# Reading side-chain swaps in a minibinder for a DUF1697 protein

The target was a DUF1697 domain-containing protein from Asticcacaulis, possibly a single domain of it: MKTLKTALESLGYTDVETYIQSGNVVLKSSDRLAKIETDVTDVVKETFGFECGIHVLSRDDFSAIITANPFKEATQIPKSLHVYCLKSPAINPDHEVLGAFKKEDEAYALTDLAFYLHTPSGLGTSKLAEKIEKALKVTATARNWNTVMALSRLSLK

The starting binder had 83 residues: GQIYIIMITPKVTSRMRKIMMRVVRKVIFGDDDDDDDEDLYEQVPFEIKVAMAKTLKKLAEEGLSEEEQERELAIFLKKYLAQ

Folding the sequences together gives this model.
Amino acid sequence: MKTLKTALESLGYTDVETYIQSGNVVLKSSDRLAKIETDVTDVVKETFGFECGIHVLSRDDFSAIITANPFKEATQIPKSLHVYCLKSPAINPDHEVLGAFKKEDEAYALTDLAFYLHTPSGLGTSKLAEKIEKALKVTATARNWNTVMALSRLSLK
Amino acid sequence: GQIYIIMITPKVTSRMRKIMMRVVRKVIFGDDDDDDDEDLYEQVPFEIKVAMAKTLKKLAEEGLSEEEQERELAIFLKKYLAQ
Repeated sequence: MKTLKTALESLGYTDVETYIQSGNVVLKSSDRLAKIETDVTDVVKETFGFECGIHVLSRDDFSAIITANPFKEATQIPKSLHVYCLKSPAINPDHEVLGAFKKEDEAYALTDLAFYLHTPSGLGTSKLAEKIEKALKVTATARNWNTVMALSRLSLK
Repeated sequence: GQIYIIMITPKVTSRMRKIMMRVVRKVIFGDDDDDDDEDLYEQVPFEIKVAMAKTLKKLAEEGLSEEEQERELAIFLKKYLAQ
């Protein structure tokens, strides 16, 4: 992550910060989102020599994702709540598939920006979680609520 | 300027990701960790995830079984962390 930070700073990005070196970055730029996505994609491929998925969100969109979370009580057990940030809005999501694989104690919600998944019994045994991208037909990047809130705090500094 | 949040993940198949998650639990965290495999995997440094993904892709191209791929990936990760 230090090499990635240095490479991004060389391109003119400022206030570049990483969260726990796990592939989470906050930065400041006057560039458009699409340019940032291209620059980061190229730098990551050049730096690590492997193709990676890149998901860029403005702080405003990220804050909107947090505010729109319908599972307020689930945040008391943050690892039971996962946010799937969508690369694009899901067009005609397959709710029949989602409903068919949902356990009775699981719940989900979908917005243009995110899919929220509450798994009280854990994500690792969730059949619903395995069907999300297929049912939504869009690329998504998942983070648990602890990481979502940590990135939010980092973006506000 | 505006603030942006960027999430980066290695491009791997679902099968590769599951193998990597099991190896991460076994080698780094331990079988007694209460967290889900996905959450443990999320905590792993990005450079380690990339090194694992590269190695696993090579093992799959060599025609190893899934069980052999998992075993060899665990050996790789142990050596990588010992450096």

The binder's opening strand formed backbone hydrogen bonds with target strands on both sides, around Val25 and His55. An acidic binder loop and the second helix lay near target Lys79, Leu123 and Arg143, while the third helix covered target Phe48 and Phe50.

Every structure here was predicted, and every outcome was inferred from those models, with no measurement. Each variant was built on and compared with the baseline, the best design up to that point. Swaps always refer to the binder.

## The strand and the third helix

The first variant combined Gly1Ser, Thr9Ile and Phe46Glu. Gly1 grazed target Lys28, Thr9 paired with the backbone of target Gly53, and Phe46 nestled among target Ser22, Gly23, Phe48 and Cys52. Computed binding fell sharply. Ser1 and Ile9 met target Lys28 and Thr141 respectively, but Glu46 retained only target Phe48 and lost a backbone bond to target Gln21. A charge in this largely nonpolar pocket was a likely cause, though it was not tested alone.

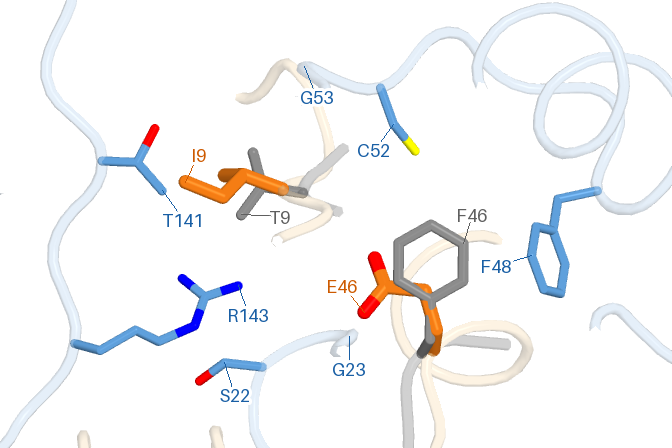
Phe46Glu and Thr9Ile near target Phe48, Cys52 and Thr141, with old side chains gray, new ones orange and target residues blue. In every panel, a dashed line is a polar contact in that particular model; the text goes by what most predictions agree on, which may be fewer bonds.

Gly1Ser was next paired with Ile3Glu, where the strand's isoleucine rested against target Lys28, Arg59 and Ser155. The ranking hardly moved, and the baseline stayed. Glu3 formed salt bridges with both basic residues, perhaps only repaying the cost of drawing charges away from water.

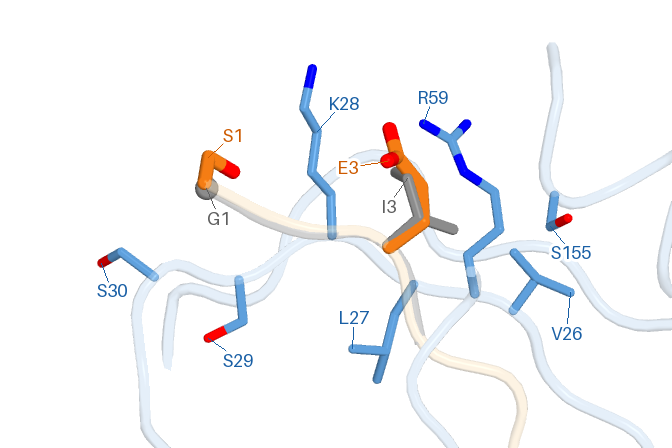
Ile3Glu and Gly1Ser beside target Lys28, Ser29 and Arg59.

Tyr4Trp and Thr9Asp both altered the strand. Tyr4 lay against target Leu27, Leu33, Ile36 and Val56 and hydrogen-bonded to the target's Asp31 backbone. This variant came out level. Trp4 kept those nonpolar neighbors and bonded to target Ser29 instead. Asp9 gained a salt bridge to target Arg143 as binder Glu42 lost its own, possibly an even trade.

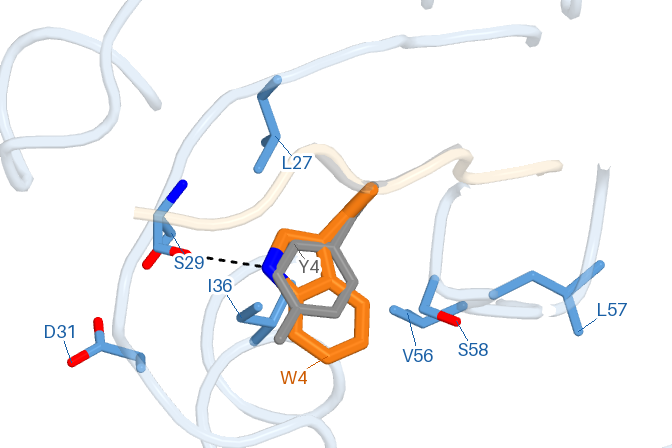
Tyr4Trp among target Leu27, Ser29, Asp31 and Ile36.

Gln2Tyr, Ile5Glu and Lys11Ile followed. Gln2 and Lys11 made backbone bonds to target Ser29 and Glu51 respectively, while Ile5 touched target Arg59, Phe62, Leu151 and Ser155. Computed binding held steady. Glu5 packed only against target Leu151, but backbone pairing survived at every swapped position, which may explain the tolerance.

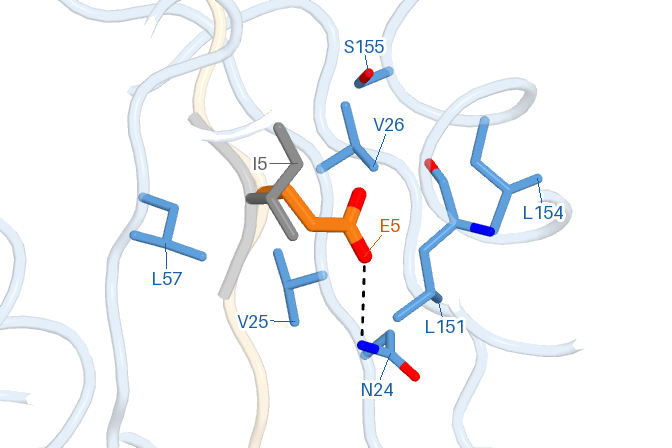
Ile5Glu near target Leu57, Leu151 and Ser155.

## The helices and the acidic loop

Lys18Met and Lys54Met replaced a first-helix lysine that skimmed target Glu130 and a third-helix lysine bonded to the backbone of target Phe48. The prediction was essentially unchanged. Met18 settled against target Glu130, while Met54 lost the hydrogen bond but stayed on target Phe50, suggesting that neither charge was essential.

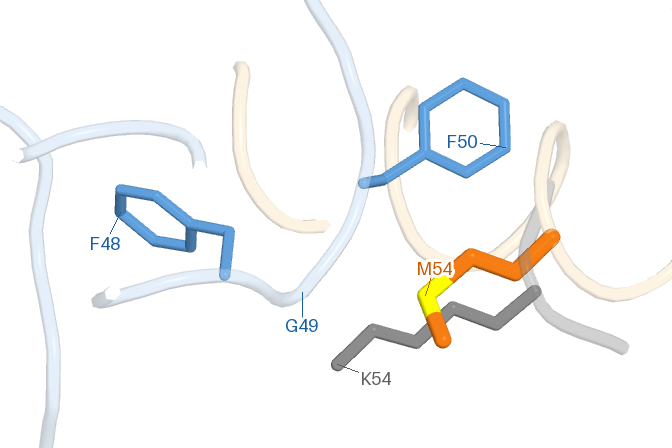
Lys54Met beside target Phe48, Gly49 and Phe50.

Glu42Leu and Glu47Leu exchanged helical acids for nonpolar side chains. Glu42 had bridged to target Arg143 and hydrogen-bonded to target Thr147, and Glu47 had bonded to the target's Met1 backbone. The variant ranked alongside the baseline. Leu42 made little contact, while Leu47 lay against target Ile20 and Phe48. The lost polar bonds were apparently dispensable or offset by packing.

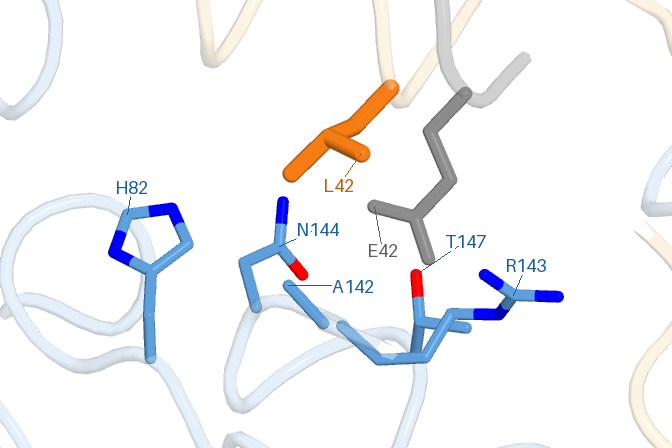
Glu42Leu near target His82, Arg143 and Thr147.

Thr9Lys, opposite target Gly53, came with Asp35Glu, at a loop residue salt-bridged to target Lys79. The result was another tie. Glu35 preserved that bridge, and Lys9 reached target Glu133 and the Ala140 backbone. Binder Glu42 lost its bridge to target Arg143, possibly cancelling any benefit.

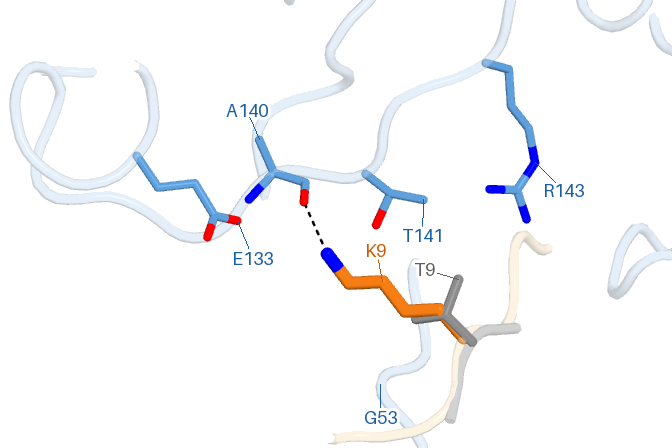
Thr9Lys with target Glu133, Ala140 and Arg143.

Tyr4His and Glu42Ala shrank the side chains facing target Leu27 and Arg143 respectively. Computed binding stayed about the same. His4 still touched target Leu33, Ile36 and Val56, while Ala42 nearly left the interface, again suggesting that the glutamate mattered little.

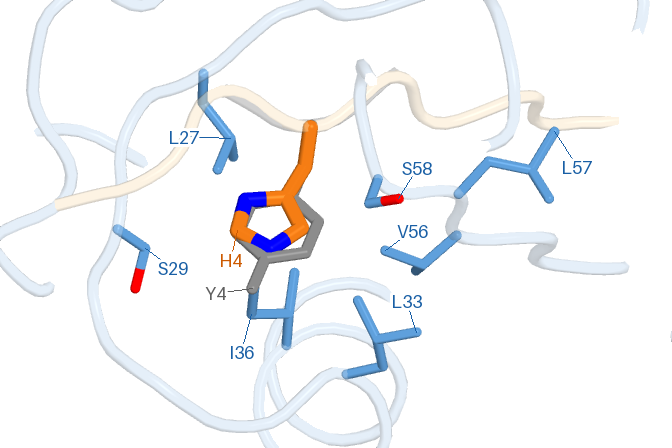
Tyr4His among target Leu33, Ile36 and Val56.

## The nonpolar face around target Val40 and Phe50

Ile6Val and Ala53Gln were made with the starting design still the baseline. Ile6 pointed from the strand toward target Leu27, Val40 and Val56, and Ala53 sat on target Phe50. The pair came out behind in the prediction. Val6 kept the same partners, but Gln53 scarcely reached the ring, and binder Lys11 lost its backbone bond to target Glu51. Either a less filled pocket or a bulkier helix face could have been responsible.

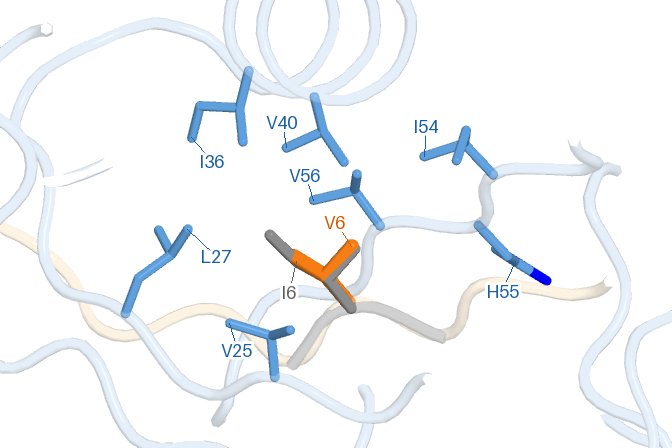
Ile6Val facing target Leu27, Val40 and Val56.

Ile8Gln changed a strand residue touching target Gly23, Val44 and Ile54, and Phe46Val removed the ring beside target Phe48 and Cys52. This variant ranked lower. Gln8 kept its strand pairing, whereas Val46 touched only target Phe50 and lost the backbone bond to target Gln21. Burying a polar amide and vacating the ring's pocket were both plausible costs.

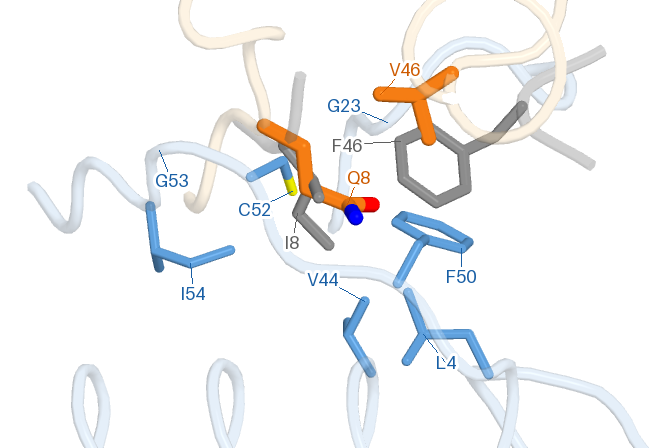
Ile8Gln and Phe46Val near target Gly23, Phe50, Cys52 and Ile54.

## The strand around target Arg143

Thr9Glu and Asp35Ser revisited the threonine paired with target Gly53 and the aspartate bridged to target Lys79. Computed binding went up, and this variant became the baseline. Glu9 took over the bridge to target Arg143 from binder Glu42, Ser35 hydrogen-bonded to target Lys79, and binder Phe46 gained contact with target Val44. Asp9 had made a similar bridge without a gain, so the contacts did not clearly explain the improvement.

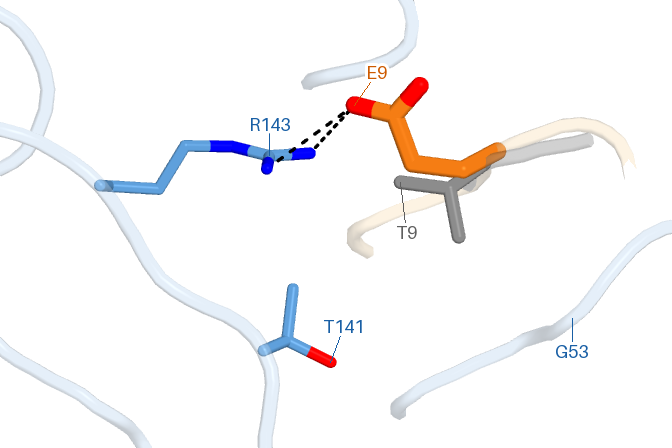
Thr9Glu beside target Gly53, Thr141 and Arg143.

Ile3Leu, Ile6Leu and Met7Phe reshaped the strand. Ile3 lay by target Lys28 and Arg59, Ile6 by target Leu27 and Val56, and Met7 against target His55, Cys85, Thr141 and Arg143. The variant came out ahead in the prediction, and all three swaps joined the baseline. Phe7 additionally reached target Leu57 and Leu151, Leu6 picked up target Val40, and Leu3 let go of target Ser155. Fuller nonpolar packing probably helped, although no swap could be credited alone.

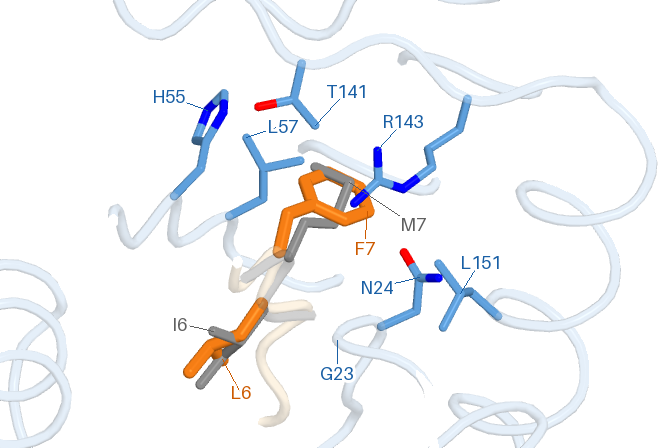
Met7Phe and Ile6Leu with target His55, Leu57, Thr141 and Leu151.

## The strand's flanks and the neighboring loop

Leu3Trp, Glu47Val and Lys54Tyr came next. Leu3 touched target Lys28 and Arg59, while Glu47 and Lys54 bonded to the backbones of target Leu4 and Phe48 respectively. The ranking was little changed, so none was kept. Trp3 spread onto target Asp15, Val26 and Lys157, while Val47 and Tyr54 rested on the target's phenylalanines without those hydrogen bonds. Gains and losses may have balanced.

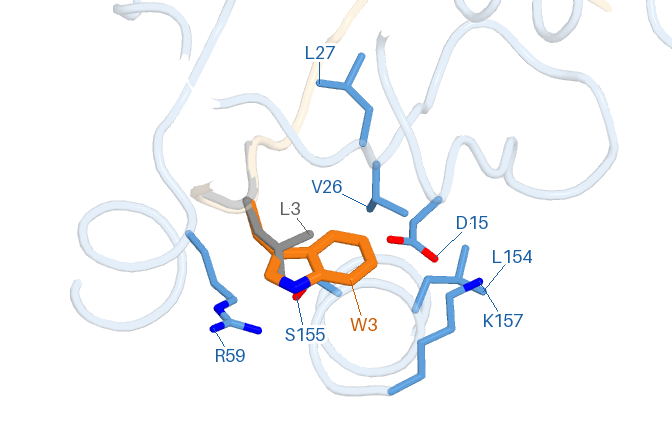
Leu3Trp near target Asp15, Val26, Arg59 and Lys157.

Another variant carried Ile8Met, Asp36Gln and Asp39Asn. Ile8 now touched target Leu4 and Ile54, Asp36 bonded to the backbone of target Leu123 and Gly124, and Asp39 bonded to target His82 and Asn144. It finished even with the baseline. Met8 extended to target Leu8 and Val25, and Asn39 kept its predecessor's bonds. Gln36 withdrew, but binder Ser35 took up its backbone partners, perhaps compensating.

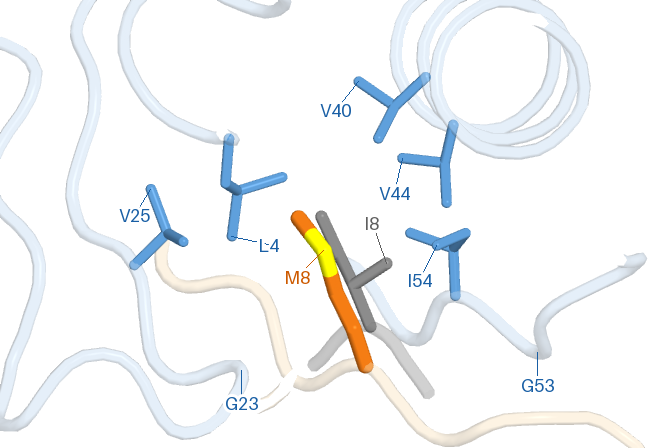
Ile8Met among target Leu4, Val25 and Ile54.

Tyr4Phe, Ile8Phe and Ser35His altered the residues facing target Asp31, Ile54 and Lys79 respectively. Computed binding went down. Phe4 lacked the hydroxyl for its side-chain hydrogen bond, and His35 found no lasting partner. Phe8 reached further, to target Val25, Val40 and Val44. Lost polar bonds or crowding by that ring may have outweighed the added packing.

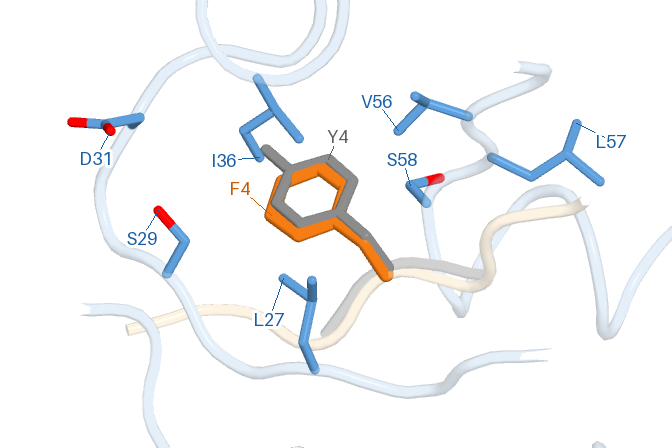
Tyr4Phe beside target Leu27, Asp31 and Ile36.

Ile8Leu, Glu9Ile and Ala53Val replaced the isoleucine on target Leu4, the glutamate bridged to target Arg143 and the alanine on target Phe50. The combination ranked below the baseline. Leu8 kept similar contacts, Ile9 traded the bridge for packing against target Thr141, and Val53 only brushed the ring. The loosening echoed Gln53, suggesting little room at that position, though the other swaps may have contributed.

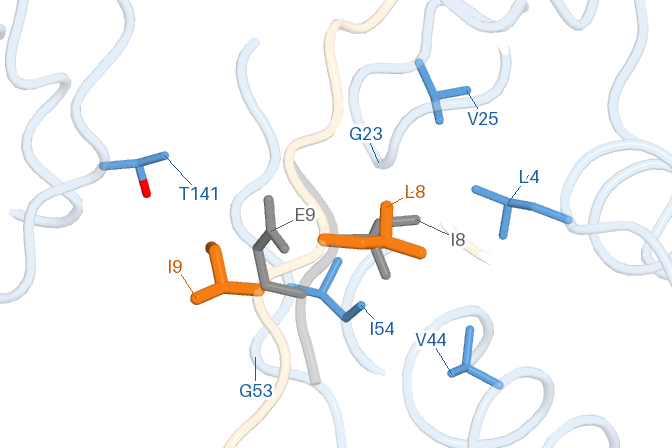
Ile8Leu and Glu9Ile near target Leu4, Ile54 and Thr141.

Glu9Arg reversed the charge facing target Arg143, and Asp36Glu lengthened the acid bonded to target Leu123 and Gly124. The prediction showed no real difference, and the baseline stood. Glu36 kept the loop contacts, while Arg9 sat close to the target's like charge, further evidence that the salt bridge was not essential.

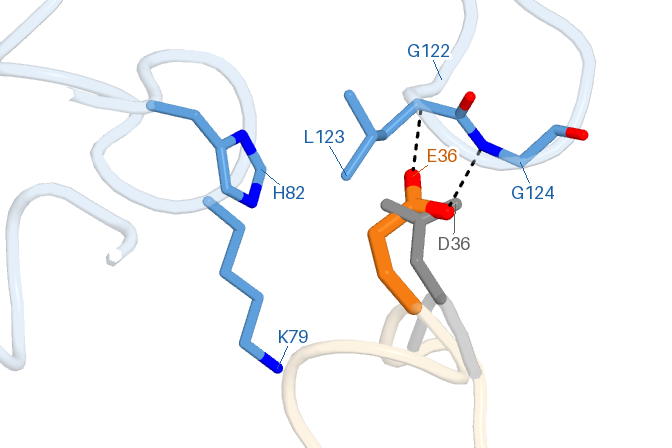
Asp36Glu beside target Gly122, Leu123 and Gly124.

## The whole interface

The best design carried Ile3Leu, Ile6Leu, Met7Phe, Thr9Glu and Asp35Ser, and ranked above the start with a confidently predicted interface: GQLYILFIEPKVTSRMRKIMMRVVRKVIFGDDDDSDDEDLYEQVPFEIKVAMAKTLKKLAEEGLSEEEQERELAIFLKKYLAQ

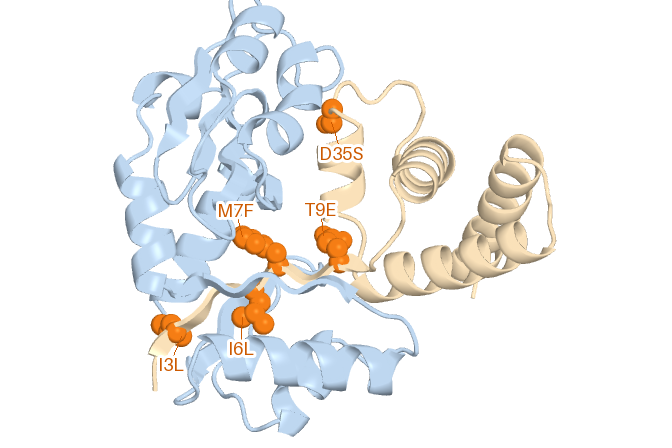
The final complex, with the target pale blue, the binder pale orange and side chains that differ from the start as orange spheres.

The predictions favored a binder strand paired along both edges, with nonpolar side chains fitted to the target: Leu6 toward target Val40, Phe7 toward target Leu57 and Leu151, and isoleucine or methionine at position 8. On the binder's third helix they favored aromatic Phe46 and small Ala53, and in the loop, small, polar Ser35. Binder positions 3 and 42 accepted varied chemistry, position 4 accepted rings capable of hydrogen bonding, and position 9 accepted either charge.

Because swaps came in groups, the warnings remain inferences. Lower-ranked variants had replaced Phe46, enlarged Ala53, shortened position 6, put isoleucine at 9, or put glutamine, leucine or phenylalanine at 8. Extra salt bridges and broader contact did not reliably raise computed binding, so the predictions favored keeping the backbone pairing and matching each nonpolar side chain to its pocket.